This site poses a mixed chemical problem. Its helices and strands carry greasy isoleucines, leucines and valines, interspersed with charged and polar groups, and a binder must compensate for any hydrogen bonds to water that it takes away. The target is an NAD-dependent epimerase/dehydratase family protein from Mycolicibacterium sp., and the design is a 90-residue minibinder.

Target: MGDKVIVTGGAGVIGQAICRRLVGSCYRPIAADLPDALRANDFSDGHMDVVAMDVADRESVQSAVGSVVADG

Starting binder: SDFKFEALDENGNVLKSVEVGSEDREELLKQAKAIMDAPLKNKEIIVQISSSKEKGIITVVVNSPKGVIVREFKNLEDAAEFIVEALKNQ

In silico complex, binder last:
Amino acid sequence: MGDKVIVTGGAGVIGQAICRRLVGSCYRPIAADLPDALRANDFSDGHMDVVAMDVADRESVQSAVGSVVADG
Amino acid sequence: SDFKFEALDENGNVLKSVEVGSEDREELLKQAKAIMDAPLKNKEIIVQISSSKEKGIITVVVNSPKGVIVREFKNLEDAAEFIVEALKNQ
Repeated sequence: MGDKVIVTGGAGVIGQAICRRLVGSCYRPIAADLPDALRANDFSDGHMDVVAMDVADRESVQSAVGSVVADG
Repeated sequence: SDFKFEALDENGNVLKSVEVGSEDREELLKQAKAIMDAPLKNKEIIVQISSSKEKGIITVVVNSPKGVIVREFKNLEDAAEFIVEALKNQ
């Protein structure tokens, strides 16, 4: 049902709230953040997809976006 | 000094430029440049969220095949509403 939306900073307090709002609006948010941030925040209660991404690193962004696109 | 984000169409032609003229946005500009260089012109939508505790603002970048929109909000609810509306209009 929901289109995928990559949310950078998604492991942060504001990003998680945005992701929850997107789920409530029938989107499929994918929380993109640094590996340490993703590990420090438990996403299991929301069943939220995550992807490791360093937004300051062009190659990391390209790899993360490519992974999300390939996974449909 | 000012920075520009250029929104591209599906063929790579510039549709419009968005200027970001604040040093307070330097981190957002670095992140947005990385995202604009990514292959998201391939029909994916990326929402970038950044905040400044010093300014009390939330900056939202919606990057999509139709272009880049940058907005600032003082609260989460307005930011979320904008994101949902922007996604509906893609």

Every structure and outcome here is computed rather than measured. Each round changes the baseline, the best binder so far. Target residues are marked as such, and all others belong to the binder.

## Round 1: Ser51 and Glu77

Q: The starting binder has no reliable placement on the target, so its contacts are unknown. What happens with valine in place of Ser51 (strand 2) and histidine in place of Glu77 (helix 2)?

A: Predicted binding stays about the same. Placement remains uncertain, and neither change is kept.

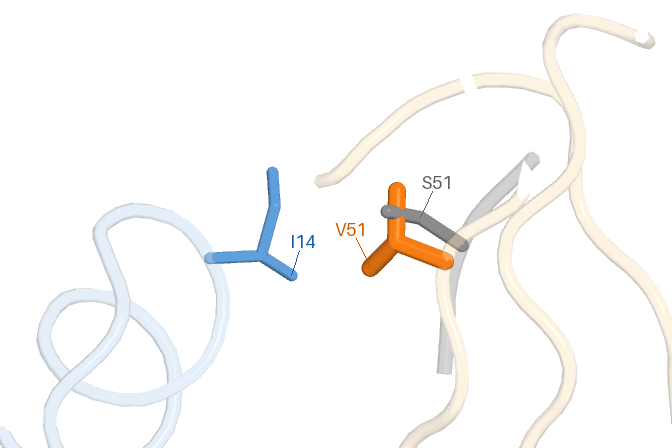
Valine (orange) in place of Ser51 (gray), with target Ile14 (blue). Dashes in these pictures mark polar contacts in a single prediction; the text counts only contacts that most of the models share.

## Round 2: Pro39 and Ile83

Q: What about leucine in place of loop residue Pro39 and tyrosine in place of Ile83 in helix 2?

A: The pair is predicted to impair binding and is dropped. There are no dependable contacts to explain why.

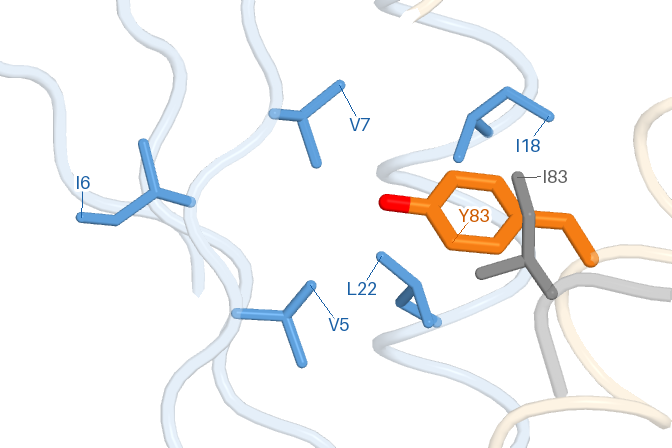
Tyrosine in place of Ile83, with target Val5, Ile18 and Leu22.

## Round 3: Ile35 and Ile46

Q: How does the binder fare with tyrosine in place of Ile35 (helix 1) and tryptophan in place of Ile46 (strand 2)?

A: These aromatics are predicted to impair binding, so the baseline stands. With placement unresolved, the cause is unclear.

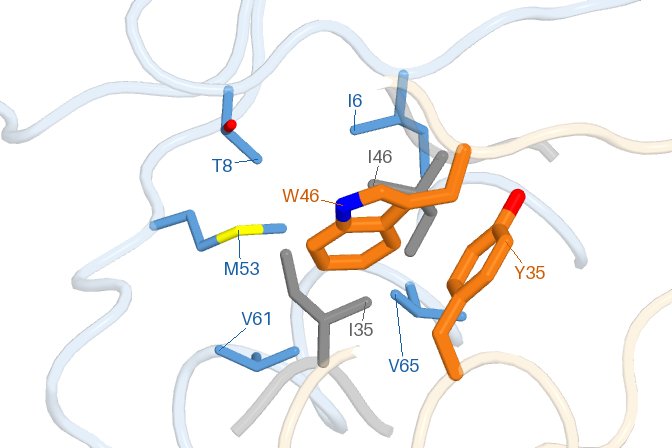
Tryptophan in place of Ile46 and tyrosine in place of Ile35, with target Ile6, Val61 and Val65.

## Round 4: Ile45, Ile46 and Ile49

Q: What follows from proline in place of loop residue Ile45, plus valine in place of Ile46 and histidine in place of Ile49 along strand 2?

A: The trio is predicted to improve binding and becomes the baseline. An interface emerges: Pro45 makes a backbone-to-backbone hydrogen bond with target Ile6, and Val46 rests against that same residue. His49 hydrogen-bonds to the backbone of target Thr8 and nestles against target Ile14, Gly15 and Ile18. Strand pairing probably anchors the binder, though no single change can claim the credit.

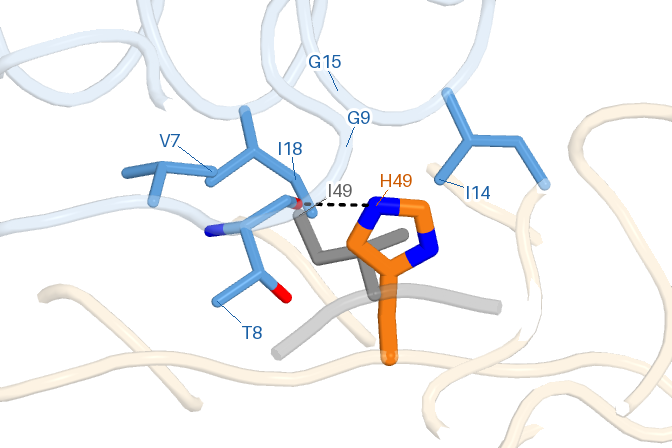
Histidine in place of Ile49, with target Thr8, Ile14, Gly15 and Ile18.

## Round 5: Ala80 and Val84

Q: In helix 2, Ala80 touches target Arg21, while Val84 meets target Arg21 and Ser25. What about glutamine in place of Ala80 and histidine in place of Val84?

A: They are predicted to impair binding severely and are discarded. The binder loses its clear placement, perhaps because larger polar groups crowd the target helix.

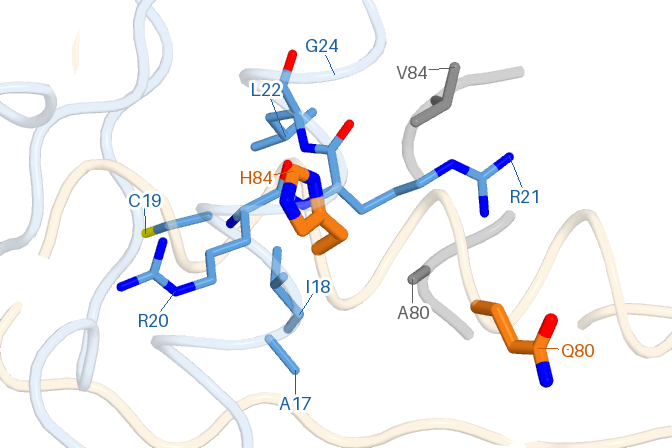
Glutamine in place of Ala80 and histidine in place of Val84, overlaid on the baseline pose with target Ile18 and Arg21.

## Round 6: Lys16 and Val46

Q: Loop residue Lys16 has no lasting target contact, while Val46 lies against target Ile6. What do leucine in place of Lys16 and tryptophan in place of Val46 do?

A: Predicted binding is greatly impaired, and both are dropped. No dependable interface remains. Tryptophan may be too bulky here, which would also fit round 3.

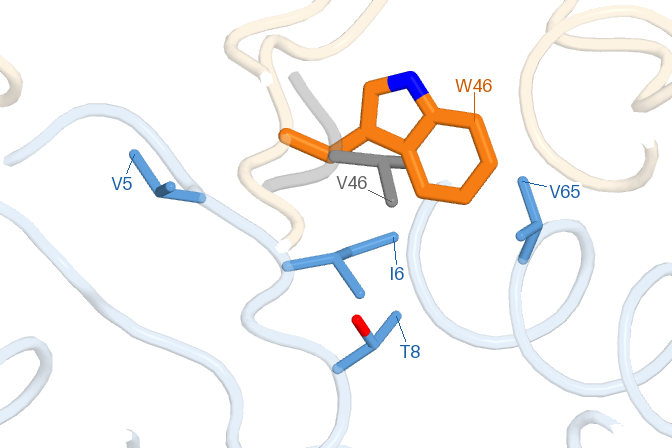
Tryptophan in place of Val46, with target Ile6, Thr8 and Val65.

## Round 7: Gln48 and Glu81

Q: Gln48 in strand 2 leans on target Thr8, and Glu81 in helix 2 grazes target Arg21. What about arginine in place of Gln48 and alanine in place of Glu81?

A: This variant is predicted to impair binding sharply and is set aside. Its placement is uncertain. Adding positive charge and removing an acid may suit this arginine-bearing site poorly.

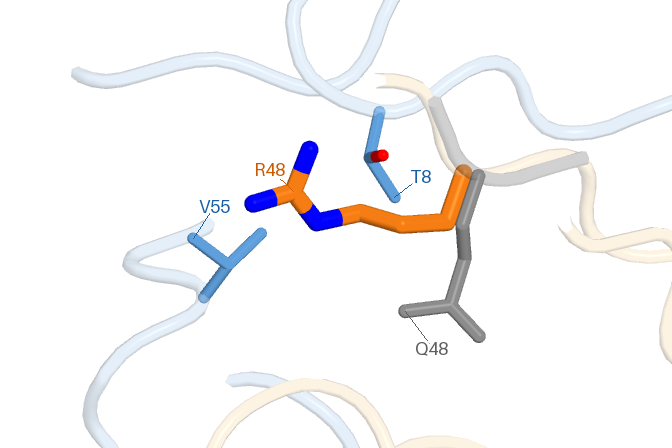
Arginine in place of Gln48, with target Thr8 and Val55.

## Round 8: Gln48 and Ala80

Q: These residues touch target Thr8 and Arg21, respectively. What happens with serine in place of Gln48 and tryptophan in place of Ala80?

A: A large impairment is predicted, so the baseline holds. The interface becomes ill-defined: serine might lose packing, or tryptophan might not fit.

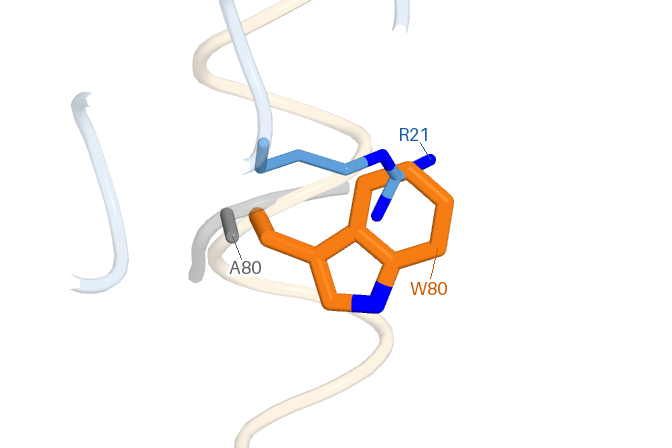
Tryptophan in place of Ala80, overlaid on the baseline pose with target Arg21.

## Round 9: Asn13, Gln48 and Ile83

Q: Loop residue Asn13 has no regular target partner, Gln48 meets target Thr8, and Ile83 meets target Ile18. What about glutamine in place of Asn13, arginine in place of Gln48 and leucine in place of Ile83?

A: Together they are predicted to impair binding heavily, and none is kept. Placement is again unclear. Arginine, shared with round 7, is a suspect, though leucine's different branching could also matter.

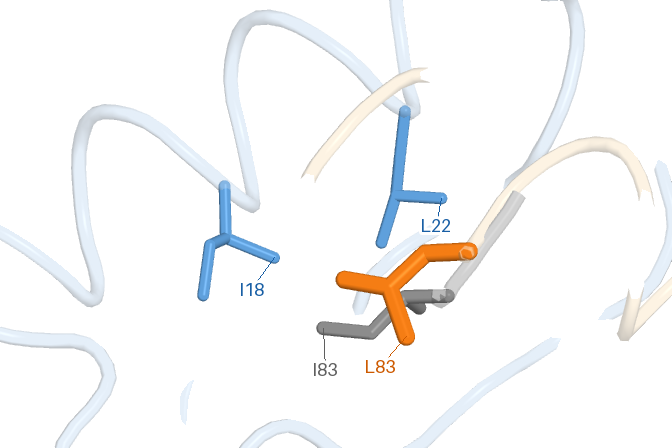
Leucine in place of Ile83, with target Ile18 and Leu22.

## Round 10: Gln48 and Lys88

Q: Gln48 sits against target Thr8, and Lys88 in helix 2 brushes target Tyr27. How do tyrosine in place of Gln48 and leucine in place of Lys88 fare?

A: They are predicted to impair binding strongly and are dropped, with no reliable contacts to inspect. Arginine, serine and tyrosine all accompany losses, suggesting that glutamine's size and polarity suit position 48, although it never changes alone.

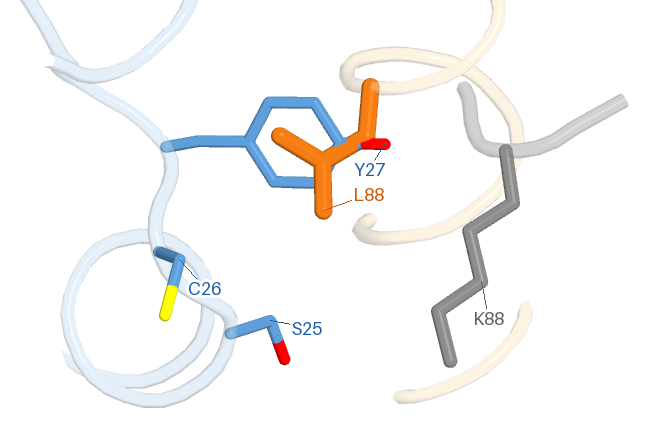
Leucine in place of Lys88, overlaid on the baseline pose with target Ser25, Cys26 and Tyr27.

## Round 11: Glu81 and Leu87

Q: Glu81 skims target Arg21, and Leu87, further along helix 2, presses on target Val5 and Tyr27. What about isoleucine in place of Glu81 and methionine in place of Leu87?

A: Modelled binding is badly impaired, and the baseline stays. The binder no longer settles clearly, possibly from losing the acid or leucine's compact fit.

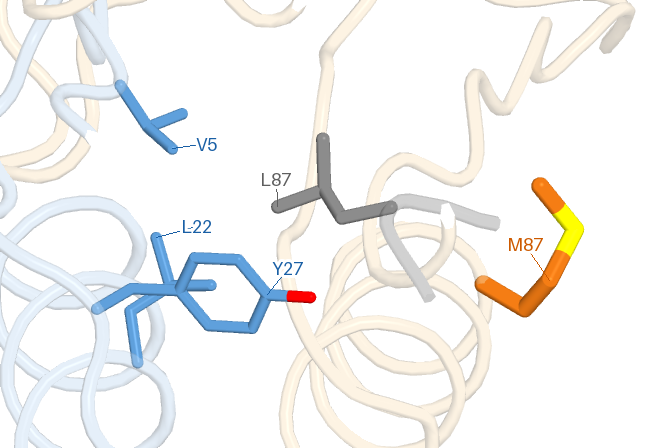
Methionine in place of Leu87, overlaid on the baseline pose with target Val5, Leu22 and Tyr27.

## Round 12: Ala80 and Glu81

Q: Both touch target Arg21, Glu81 only lightly. What comes of leucine in place of Ala80 and aspartate in place of Glu81?

A: The pair is predicted to improve binding and carries forward. Leu80 reaches target Ile18 and Arg21, while Asp81 forms a salt bridge with that arginine. Added packing and charge pairing may both contribute. Elsewhere, Asp37 gains packing and a salt bridge with target Arg58, and Val47 gains contact with target Ile18 but loses a backbone hydrogen bond to target Thr8.

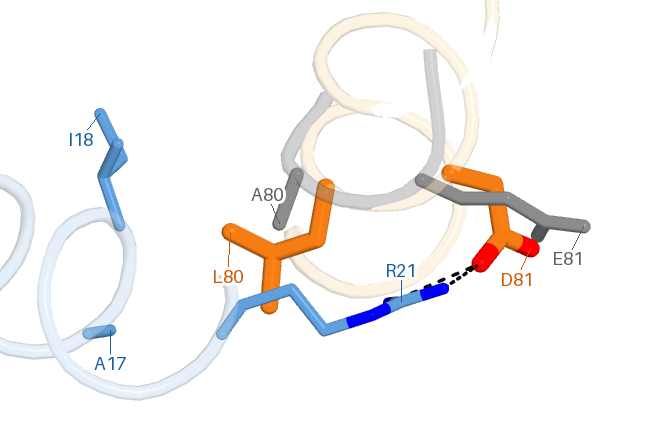
Leucine in place of Ala80 and aspartate in place of Glu81, with target Ala17, Ile18 and Arg21.

## Round 13: Glu26 and Met36

Q: Neither helix 1 residue consistently touches the target. What about lysine in place of Glu26 and glutamine in place of Met36?

A: Predicted binding improves, giving a new baseline. The new residues also lack steady target contacts, so the interface offers no explanation.

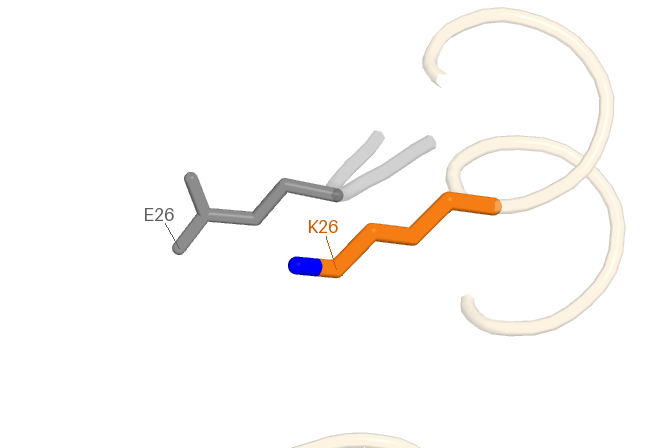
Lysine in place of Glu26, with the previous binder overlaid on the new pose.

## Round 14: Val20 and Glu27

Q: Val20 (loop) and Glu27 (helix 1) also lack lasting target contacts. What does alanine in place of each do?

A: It is predicted to improve binding, and both changes are kept. Neither alanine steadily engages the target, but Leu40 now reaches target Val69, suggesting an indirect effect.

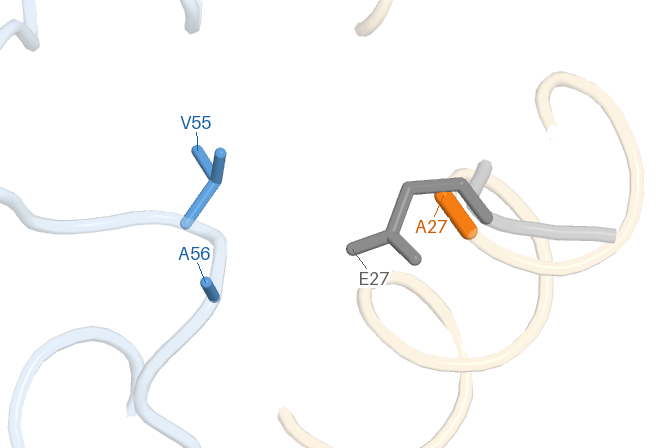
Alanine in place of Glu27, with target Val55 and Ala56.

## Round 15: Gln31 and Val47

Q: Gln31 in helix 1 touches target Val55. In this baseline, Val47 pairs its backbone with target Ile6 and Thr8 and rests on target Ile18. What about methionine in place of Gln31 and glycine in place of Val47?

A: The changes are predicted to impair binding severely and are discarded. Placement becomes uncertain, plausibly because glycine removes packing and loosens strand 2.

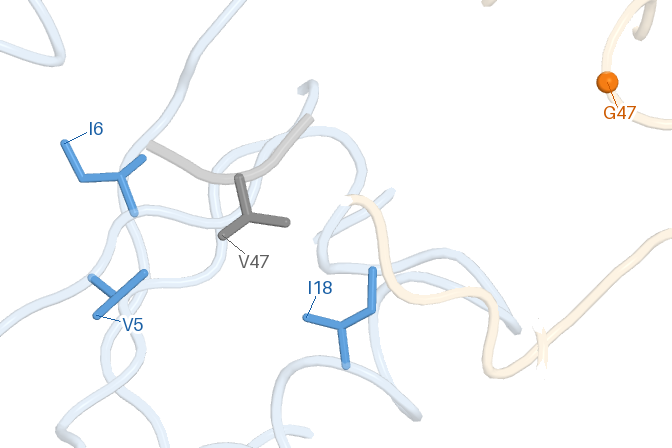
Glycine in place of Val47, overlaid on the baseline pose with target Val5, Ile6 and Ile18.

## Round 16: Pro45 and Ser52

Q: Pro45 hydrogen-bonds to target Ile6, while Ser52 in strand 2 has no steady target partner. What happens with leucine in place of Pro45 and aspartate in place of Ser52?

A: Predicted binding is essentially unchanged, so the baseline remains. Leu45 keeps the backbone bond and adds contact with target Val5. Glu44 shifts from target Lys4 to target Val69, and Lys88 gains a backbone hydrogen bond to target Tyr27. Position 45 may be tolerant because it works through its backbone.

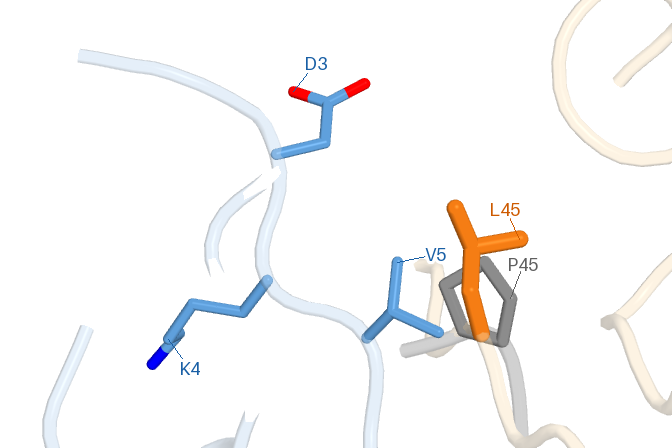
Leucine in place of Pro45, with target Asp3, Lys4 and Val5.

## Round 17: Leu80 and Leu87

Q: Leu80 covers target Ile18 and Arg21, and Leu87 meets target Val5 and Tyr27. What about phenylalanine in place of Leu80 and glutamine in place of Leu87?

A: The pair is predicted to impair binding greatly and is dropped. No clear interface survives. The ring may be too large, or glutamine too polar for its greasy neighbours.

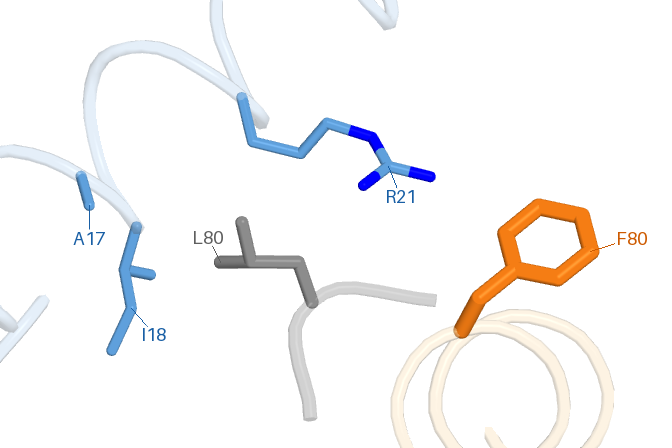
Phenylalanine in place of Leu80, overlaid on the baseline pose with target Ala17, Ile18 and Arg21.

## What this target wants

The best design combines rounds 4, 12, 13 and 14, and is predicted to bind far better than the start, with a confidently modelled interface.

Final binder: SDFKFEALDENGNVLKSVEAGSEDRKALLKQAKAIQDAPLKNKEPVVQHSSSKEKGIITVVVNSPKGVIVREFKNLEDALDFIVEALKNQ

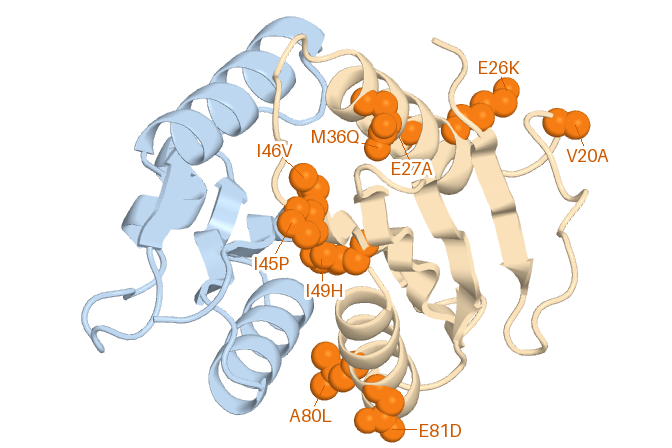
The final complex, with the target pale blue, the binder pale orange and changed side chains as orange spheres.

The predictions favor a binder strand that pairs with the backbone of target Ile6 and Thr8. It carries compact valines at 46 and 47, glutamine at 48, and a histidine at 49 that both packs and hydrogen-bonds.

They also favor aliphatic side chains on helix 2: Leu80 and Ile83 against target Ile18, Val84 against target Ser25, and Leu87 against target Val5 and Tyr27. Ala34, Ile35 and Leu40 cover the target helix bearing Val61, Val65 and Val69. Acids answer the arginines, with Glu77 and Asp81 at target Arg21 and Asp37 at target Arg58.

Because changes always come in groups, the warnings are inferences. The predictions disfavor tryptophan at 46, glycine at 47, replacing Gln48, aromatics or glutamine at 80, losing the acid at 81, and disturbing the aliphatic fit at 83, 84 and 87.